Target: PepSY domain-containing protein, from Pseudomonadota: MNWIVAATLAGLIAAGSATAARAEQPGADWMPAEQVKQKLMQSGYTQITDLKADDGRWEGEGVKNGKKMDFHADPKTGAITNEKLDD

Starting binder, a nanobody, with both chains numbered sequentially as shown: QVQLVESGGGLVQAGGSLRLSCAASERIDSFFQMGWFRQAPGKEREFVAAIFRIGGSTDYADSVKGRFTISRDNNKNTISLQMNSLKPEDTAVYYCAALRDEGGSDFLLDDYHWGQGTQVTVSS

A model of the two together, with the target as the first chain:
């Protein structure tokens, strides 16, 4: 195996590591944060905090029905998933 | 600083109708959301209805669904609330509200711009 192949594999690993080590940015083809906020509010959220890209999806915290909640939202459709109380 | 001025409040008998209007000092198509809240004596201000910039979609509190309709007129720079089948429990000061999306990760209640309010009184 020549060093060119090893450098290519190391480059891919390094790119993946660099992505994990830095604040993730939403992809260009993701639903914009504004539209995600609208979907959250229409599902009953009255406040939203720390909406961010993380682990390949929208994530954040908010208040729904007077309760602190954690949520995920699909990066393309904004579908709200994995809602749970932030206790 | 946006200014919001409500009008159309008044006294009406139960079962009647009123139409509220809110004039904005800035273009209303630039706000993420505009809407109506209300506050009855001794109660906290509560959400009534909203219209969103994206798609013009609307949202209503359960207590007013089917009776109230929010609308937007970009040419007149106003939003309106048509209130039908009014009940004594609809008695409140109604506030026009506007929310910008400043592009941040947060949306908080303190981010709203508020009008001065218009009184709606529904007598039985």
């Amino acid at each position: 195996m020549n060093w060119i192949v090893a450098a290519t594999l190391a480059g891919l690993i390094a790119a993946g590591s660099a992505t994990a080590a830095r604040a993730e940015q939403p992809g260009a083809d993701w639903m914009p944060a504004e539209q995600v906020k609208q979907k959250l509010m229409q599902s009953g959220y009255t406040q939203i905090t720390d909406l961010k890209a993380d682990d390949g999806r929208w994530e954040g915290e908010g208040v729904k029905n007077g309760k602190k909640m954690d949520f995920h939202a699909d990066p393309k459709t904004g579908a709200i998933t994995n809602e749970k109380l932030d206790d | 600083q946006v200014q919001l001025v409500e009008s159309g409040g008044g006294l009406v008998q139960a079962g009647g109708s009123l139409r509220l209007s809110c004039a904005a000092s800035e273009r209303i198509d630039s706000f993420f959301q505009m809407g109506w809240f209300r506050q009855a004596p001794g109660k906290e201000r509560e959400f009534v209805a909203a219209i969103f910039r994206i798609g013009g979609s609307t949202d209503y509190a359960d207590s007013v669904k089917g009776r109230f309709t929010i609308s937007r007129d970009n040419n007149k720079n106003t939003i309106s609330l048509q209130m039908n089948s009014l009940k004594p429990e609809d008695t409140a000061v109604y506030y026009c509200a506007a929310l910008r999306d400043e592009g941040g990760s947060d949306f908080l209640l303190d981010d709203y711009h508020w009008g001065q309010g218009t009184q709606v009184t529904v007598s039985s």

The poses and the binding outcomes below are all computed: models generated the interfaces and a score ranked them, and nothing was measured.

### Step 1

T58->K in CDR2, with D106->A and L108->K in CDR3, was neither superior nor inferior by the score, so the baseline stayed as it was. Binder D106 had packed on target T49, and its side chain had hydrogen-bonded to the backbone of target D50. A106 kept only the packing. Binder S105 also lost its contacts with D50. K58 and K108 made only marginal contact, much like the residues they replaced. The lost hydrogen bond may have been worth little here.

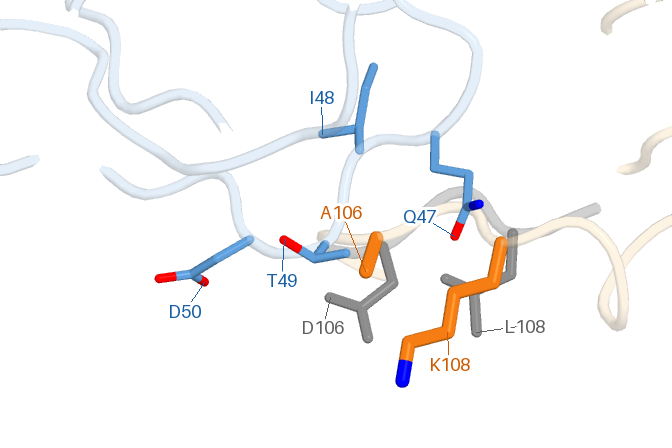
Binder changes D106->A and L108->K near target Q47, I48, T49 and D50, with the old side chains in gray, the new ones in orange and the target's residues in blue. Only one of the repeated predictions is pictured each time, with dashes for its possible hydrogen bonds; a bond that most other predictions lack is treated as absent in the text.

### Step 2

D59->F in CDR2 and D101->S in CDR3 together were inferior by the score, and neither was kept. Binder D59 had only grazed target M41 and Q42. D101 had a mixed role, with a salt bridge to target K37 but its negative charge close to that of target E34. The model gave no reliable placement for the variant, so the contacts cannot say which change did the harm. Losing the salt bridge is one plausible cause.

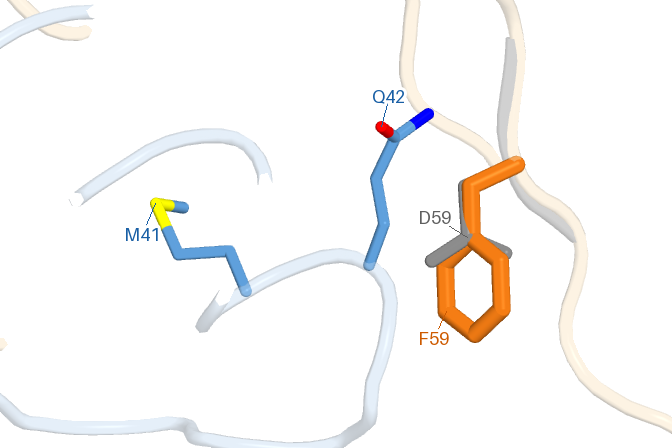
Binder change D59->F, laid onto the earlier pose, near target M41 and Q42.

### Step 3

The next changes were F32->N in CDR1, plus L99->G and F107->Y in CDR3. The trio was inferior by the score, and the baseline held. All three original side chains had packed on target M41. F32 also covered E34, K37 and Q38, while F107 reached I48 and paired with it backbone to backbone. No trustworthy pose came back. A likely factor is lost nonpolar surface around M41, since glycine has no side chain to offer and asparagine is polar.

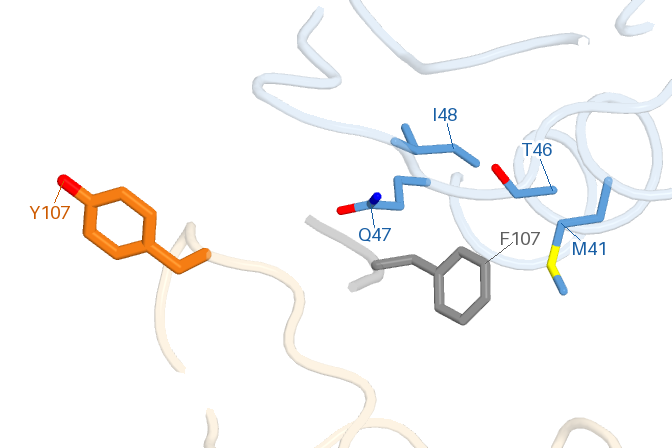
Binder change F107->Y, laid onto the earlier pose, near target M41, T46, Q47 and I48.

### Step 4

F32->V, F52->M and D106->M, one change in each CDR, proved inferior by the score and were dropped. In the baseline, binder F32 and F52 lay side by side over target Q38 and M41, and D106 held the backbone of D50. The replacements were all nonpolar, yet the variant had no dependable pose. The contacts therefore do not explain the result, and no single change can be blamed.

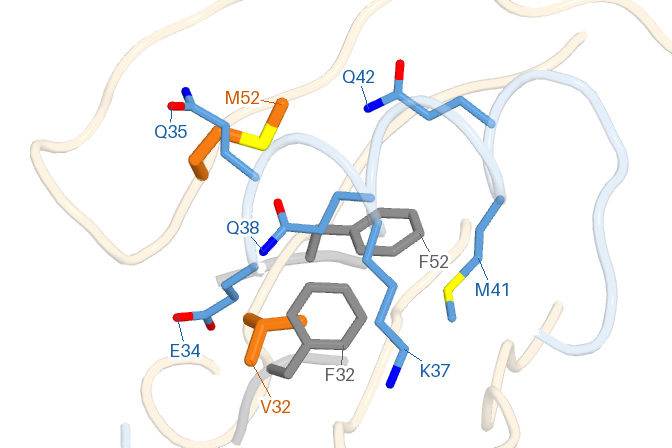
Binder changes F32->V and F52->M near target E34, Q35, K37, Q38, M41 and Q42.

### Step 5

Q33->Y in CDR1, with F52->N and T58->Q in CDR2, came out level with the baseline by the score, and the baseline was retained. Y33 packed on target M41, which Q33 had only brushed. N52 gave up the packing of F52 on Q38 and M41, and Q58 found no lasting contact. Elsewhere, binder R53 lost its salt bridge with target E34, while F47 and Y112 gained contacts with T46. These gains and losses may have roughly cancelled.

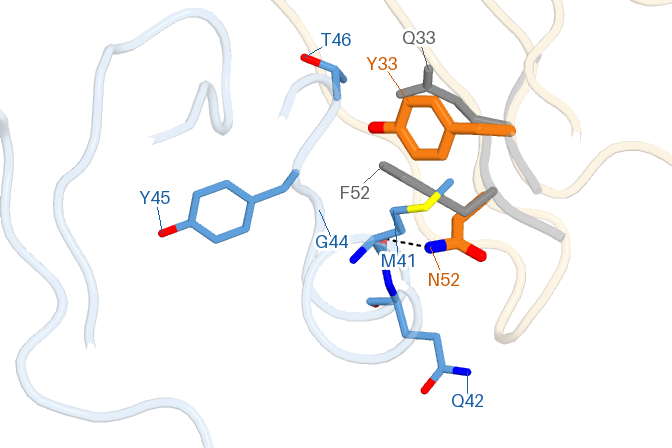
Binder changes F52->N and Q33->Y, with the old binder laid onto the new pose, near target M41, Q42, G44, Y45 and T46.

### Step 6

I54->E and S57->F in CDR2, tried with S105->K in CDR3, were inferior by the score and went no further. Binder I54 had packed on target E34 and Q35, S57 had hydrogen-bonded to Q38 and Q42, and S105 had paired with D50 and L51 through its backbone. The variant's pose could not be trusted. One likely problem is E54, which would bring a negative charge towards target E34, where a nonpolar side chain had sat.

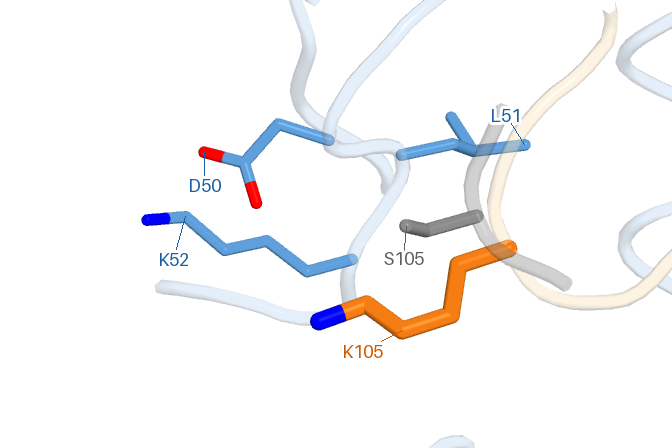
Binder change S105->K near target D50, L51 and K52.

### Step 7

D59->F in CDR2 was combined with G104->K and S105->V in CDR3. This set was far superior by the score, and all three changes entered the baseline. F59 now packed on target Q42, S43 and G44, where D59 had barely made contact. V105 exchanged the backbone pairing of S105 for packing on A33, K37, I48 and L51. K104 kept the same backbone hydrogen bond to K37 that G104 had made. The added nonpolar contact probably helped, although the gain belongs to the set.

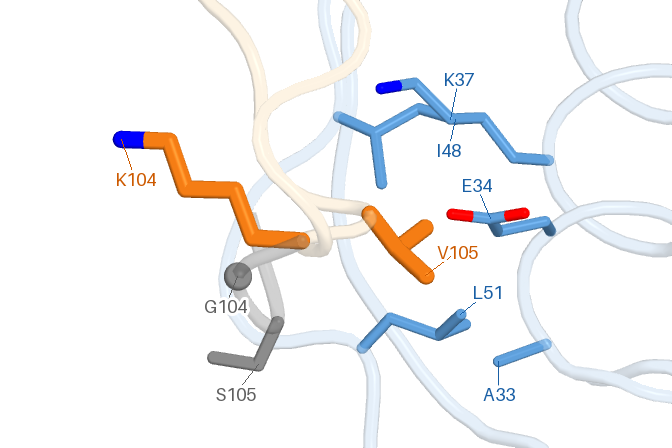
Binder changes S105->V and G104->K, with the old binder laid onto the new pose, near target A33, E34, K37, I48 and L51.

### Step 8

F32->L, F59->V and F107->K removed three aromatic rings at once. The result was far inferior by the score, and the baseline was unchanged. Binder F107 had become a hub, packing on target K37, M41, T46, Q47 and I48. The model could not place the variant reliably. A lysine at 107 would probably suit this spot badly, as it swaps a nonpolar ring for a positive charge near target K37.

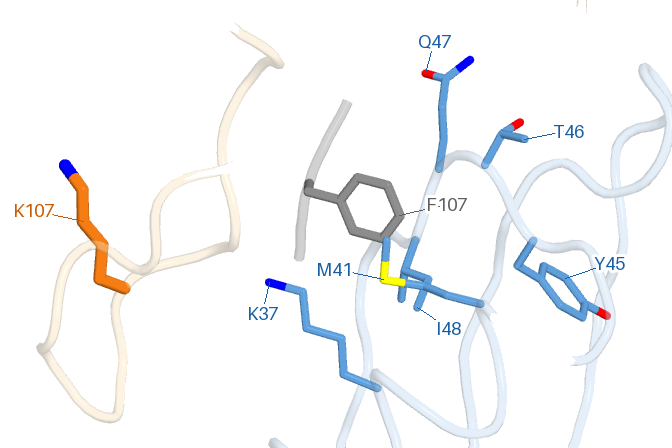
Binder change F107->K, laid onto the earlier pose, near target K37, M41, Y45, T46, Q47 and I48.

### Step 9

F59->D, which restored the starting residue, was paired with L108->P in CDR3. Together they were far inferior by the score and were rejected. Binder F59 had packed on target Q42, S43 and G44, and L108 on Q47. With no credible pose, the two effects cannot be separated. Aspartate offers much less surface than phenylalanine for that packing, which may be part of the cause.

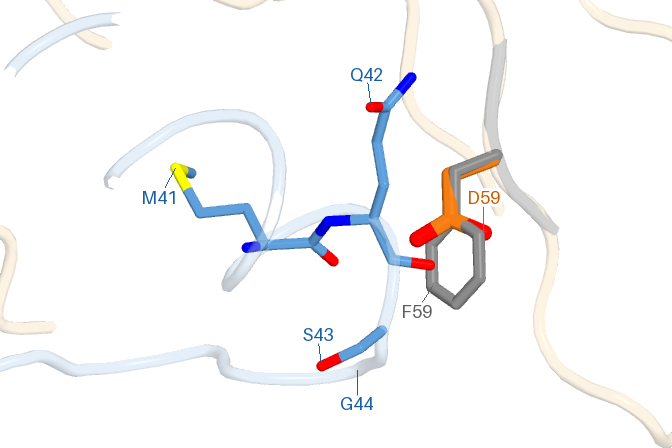
Binder change F59->D, laid onto the earlier pose, near target M41, Q42, S43 and G44.

### Step 10

Three CDR3 changes, D101->S, V105->T and L108->Y, were far inferior by the score, so the baseline stood. This time the pose was readable. S101 hydrogen-bonded to target K37, and Y108 packed on T49 instead of Q47. T105, however, touched only L51, losing A33, K37 and I48. Binder D106 and L109 also lost packing. Threonine's polar hydroxyl may fit this nonpolar patch less well than valine.

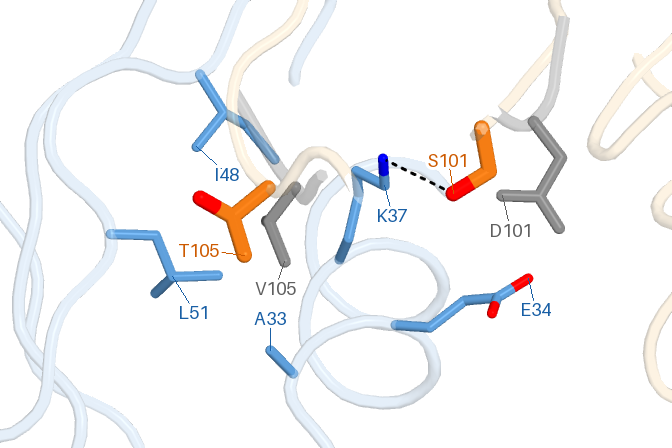
Binder changes V105->T and D101->S near target A33, E34, K37, I48 and L51.

### Step 11

F32->D in CDR1, F52->T in CDR2 and D101->S in CDR3 were superior by the score, and all three were carried forward. D32 still packed on target M41 but left K37 and Q38, while T52 kept only Q42. S101 no longer set a negative charge near E34, and it gained packing and hydrogen bonds to K37. Binder Q33 also gained a side-chain hydrogen bond to the backbone of Y45. Relief of the charge clash at 101 may have contributed, but D101->S had also been part of inferior sets, so its value seems to depend on its company.

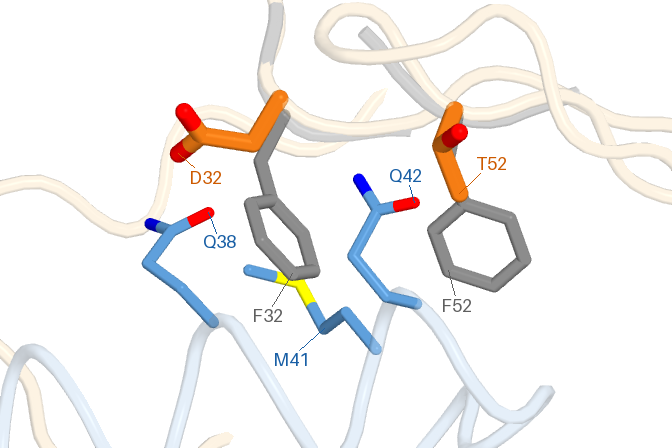
Binder changes F32->D and F52->T, with the old binder laid onto the new pose, near target Q38, M41 and Q42.

### Step 12

T52->D in CDR2, with D106->N and Y112->T in CDR3, was far inferior by the score, and none was adopted. Binder T52 had packed on target Q42, D106 had hydrogen-bonded to the backbone of D50 and L51, and Y112 had done the same with T46. The variant had no convincing pose. Threonine is much shorter than tyrosine, so T112 may not have reached T46.

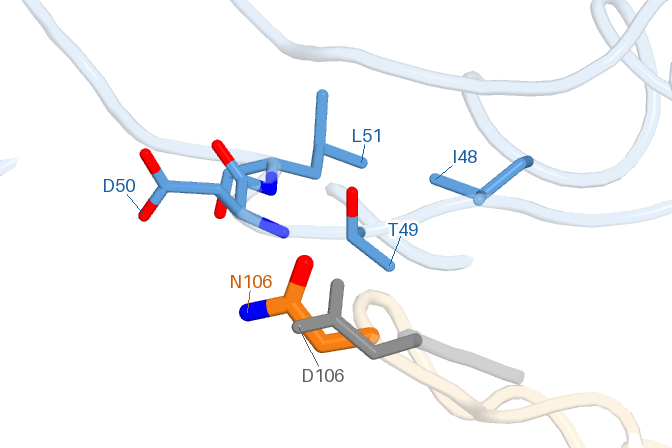
Binder change D106->N, laid onto the earlier pose, near target I48, T49, D50 and L51.

### Step 13

S57->F in CDR2, E102->D and F107->G in CDR3: this set was far inferior by the score and was discarded. Binder S57 had hydrogen-bonded to target Q42, E102 had only skimmed K37, and F107 had packed across five target residues. No pose was reliable enough to read. The likeliest loss is at 107, because glycine has no side chain to fill the place of the ring.

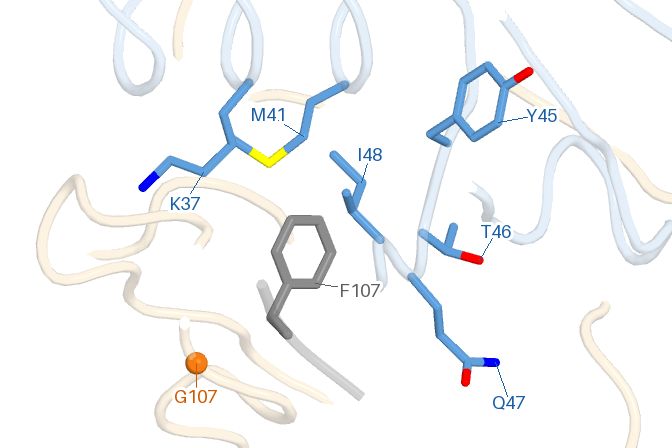
Binder change F107->G, laid onto the earlier pose, near target K37, M41, Y45, T46, Q47 and I48.

### Step 14

D32->L, F59->L and L109->G, spread over the three CDRs, were far inferior by the score. The baseline did not move. Binder D32 had packed on target M41, F59 on Q42, S43 and G44, and L109 on Q47. The model settled on no firm pose. G109 would give up all side-chain contact with Q47, and L59 lacks an aromatic ring; either could have contributed.

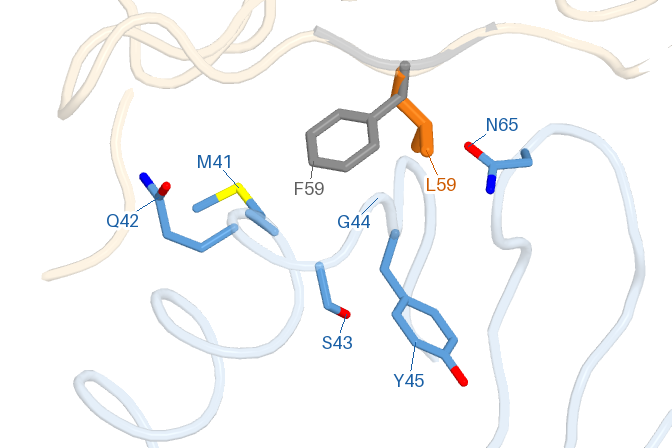
Binder change F59->L, laid onto the earlier pose, near target M41, Q42, S43, G44, Y45 and N65.

### Step 15

G103->D and K104->G, neighbours in CDR3, were far inferior by the score, and both were dropped. Binder G103 had lain close to target E34 and K37 with little contact, and K104 had hydrogen-bonded to K37 through its backbone. The variant could not be placed with confidence. D103 may have been unwelcome because it brought a negative charge near E34.

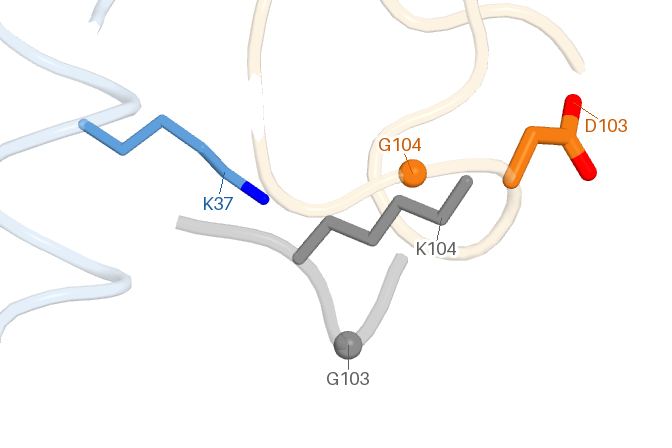
Binder changes K104->G and G103->D, laid onto the earlier pose, near target K37.

### Step 16

D106->I and L108->V, both in CDR3, were far superior by the score and became part of the baseline. I106 gave up the hydrogen bonds of D106 to the backbone of target D50 and L51, but packed on I48, T49 and D50. V108 touched Q47 and T49 only lightly, where L108 had packed on T49. The new nonpolar packing at 106 is a plausible source of the gain, though the two changes were never separated.

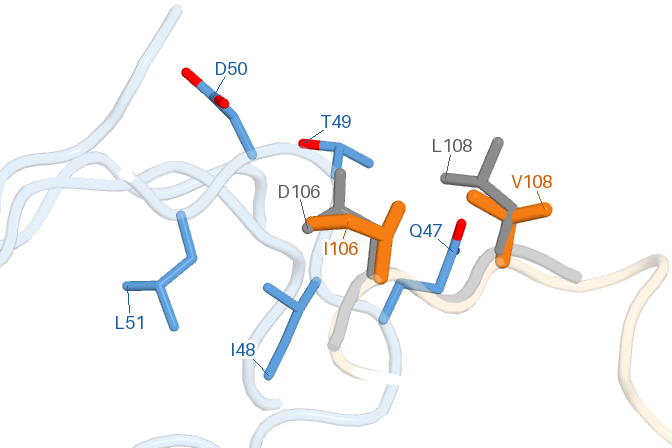
Binder changes D106->I and L108->V near target Q47, I48, T49, D50 and L51.

### Step 17

F59->D, K104->G and V108->L each restored a starting residue. The set was far inferior by the score, and the baseline kept F59, K104 and V108. Binder F59 had still been packing on target Q42, S43 and G44. Without a reliable pose the blame cannot be divided, but loss of the ring at 59 again fits the result.

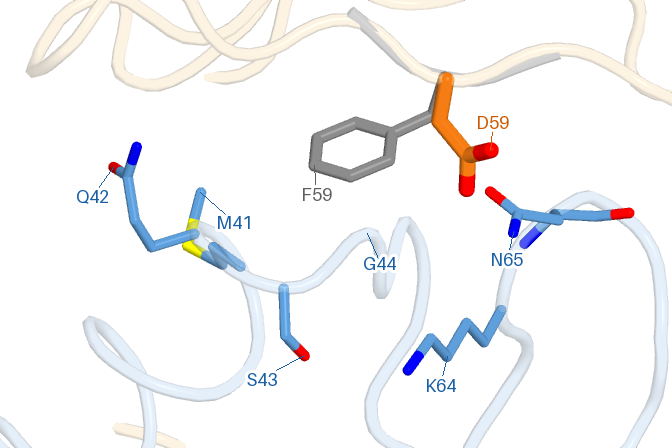
Binder change F59->D, laid onto the earlier pose, near target M41, Q42, S43, G44, K64 and N65.

### Step 18

S101->R and L109->N, both in CDR3, were far inferior by the score and were not kept. The binder took up a different pose. R101 had no lasting contact, whereas S101 had packed on and hydrogen-bonded to target K37. N109 only grazed T49, and the packing of L109 on Q47 was gone. Repulsion between R101 and K37, both positive, may have helped to push the binder away.

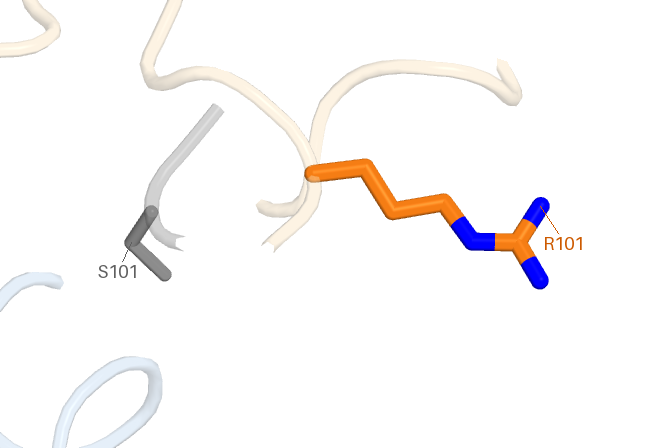
Binder change S101->R, with the old binder laid onto the new pose and no target residue close enough to be drawn.

### Final design

The best design was the baseline set in step 16, predicted to be far superior to the start by the score: QVQLVESGGGLVQAGGSLRLSCAASERIDSFDQMGWFRQAPGKEREFVAAITRIGGSTFYADSVKGRFTISRDNNKNTISLQMNSLKPEDTAVYYCAALRSEGKVIFVLDDYHWGQGTQVTVSS

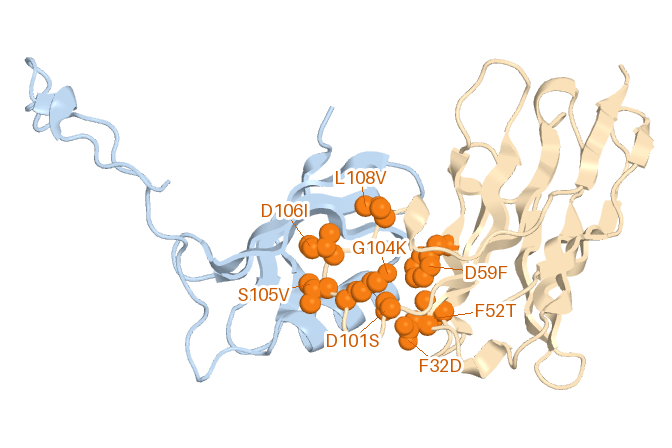
The whole final complex, with the target in pale blue, the binder in pale orange and the side chains that differ from the start as orange spheres.

### What this target wants from a binder

The predictions favor a CDR3 that lies along target I48 to L51 with nonpolar side chains. F107 is the centre of the interface, and every set that replaced it, with Y, K or G, scored lower. V105 suits the patch around target A33 and L51; sets with K or T there did worse. I106 appears to suit I48 and T49, although M106 failed in other company, so a nonpolar residue is no guarantee. L109 packs on Q47, and sets with G or N there were far inferior.

In CDR2, an aromatic F59 is favored over target Q42, S43 and G44. Once it was in the baseline, sets replacing it with V, L or D all fell far behind. Yet F59 was also in an inferior set at the start, so it seems to need the right partners.

Near target E34 and K37, a small polar residue such as S101 is favored, again depending on its partners. Acids close to E34 and a positive charge facing K37 look risky. K104 is best kept, though its recorded contact is through the backbone, which leaves the benefit of its side chain unexplained. Around target Y45 and T46, the polar groups of Q33 and Y112 add side-chain hydrogen bonds to the backbone.

Some positions remain open. D32 and T52 came in with a superior set, but their contacts do not show why. Position 58 tolerated K and Q without gain, and the separate effect of V108 is unknown. Nearly every lesson here comes from changes made together, so single changes would be the clearest next test.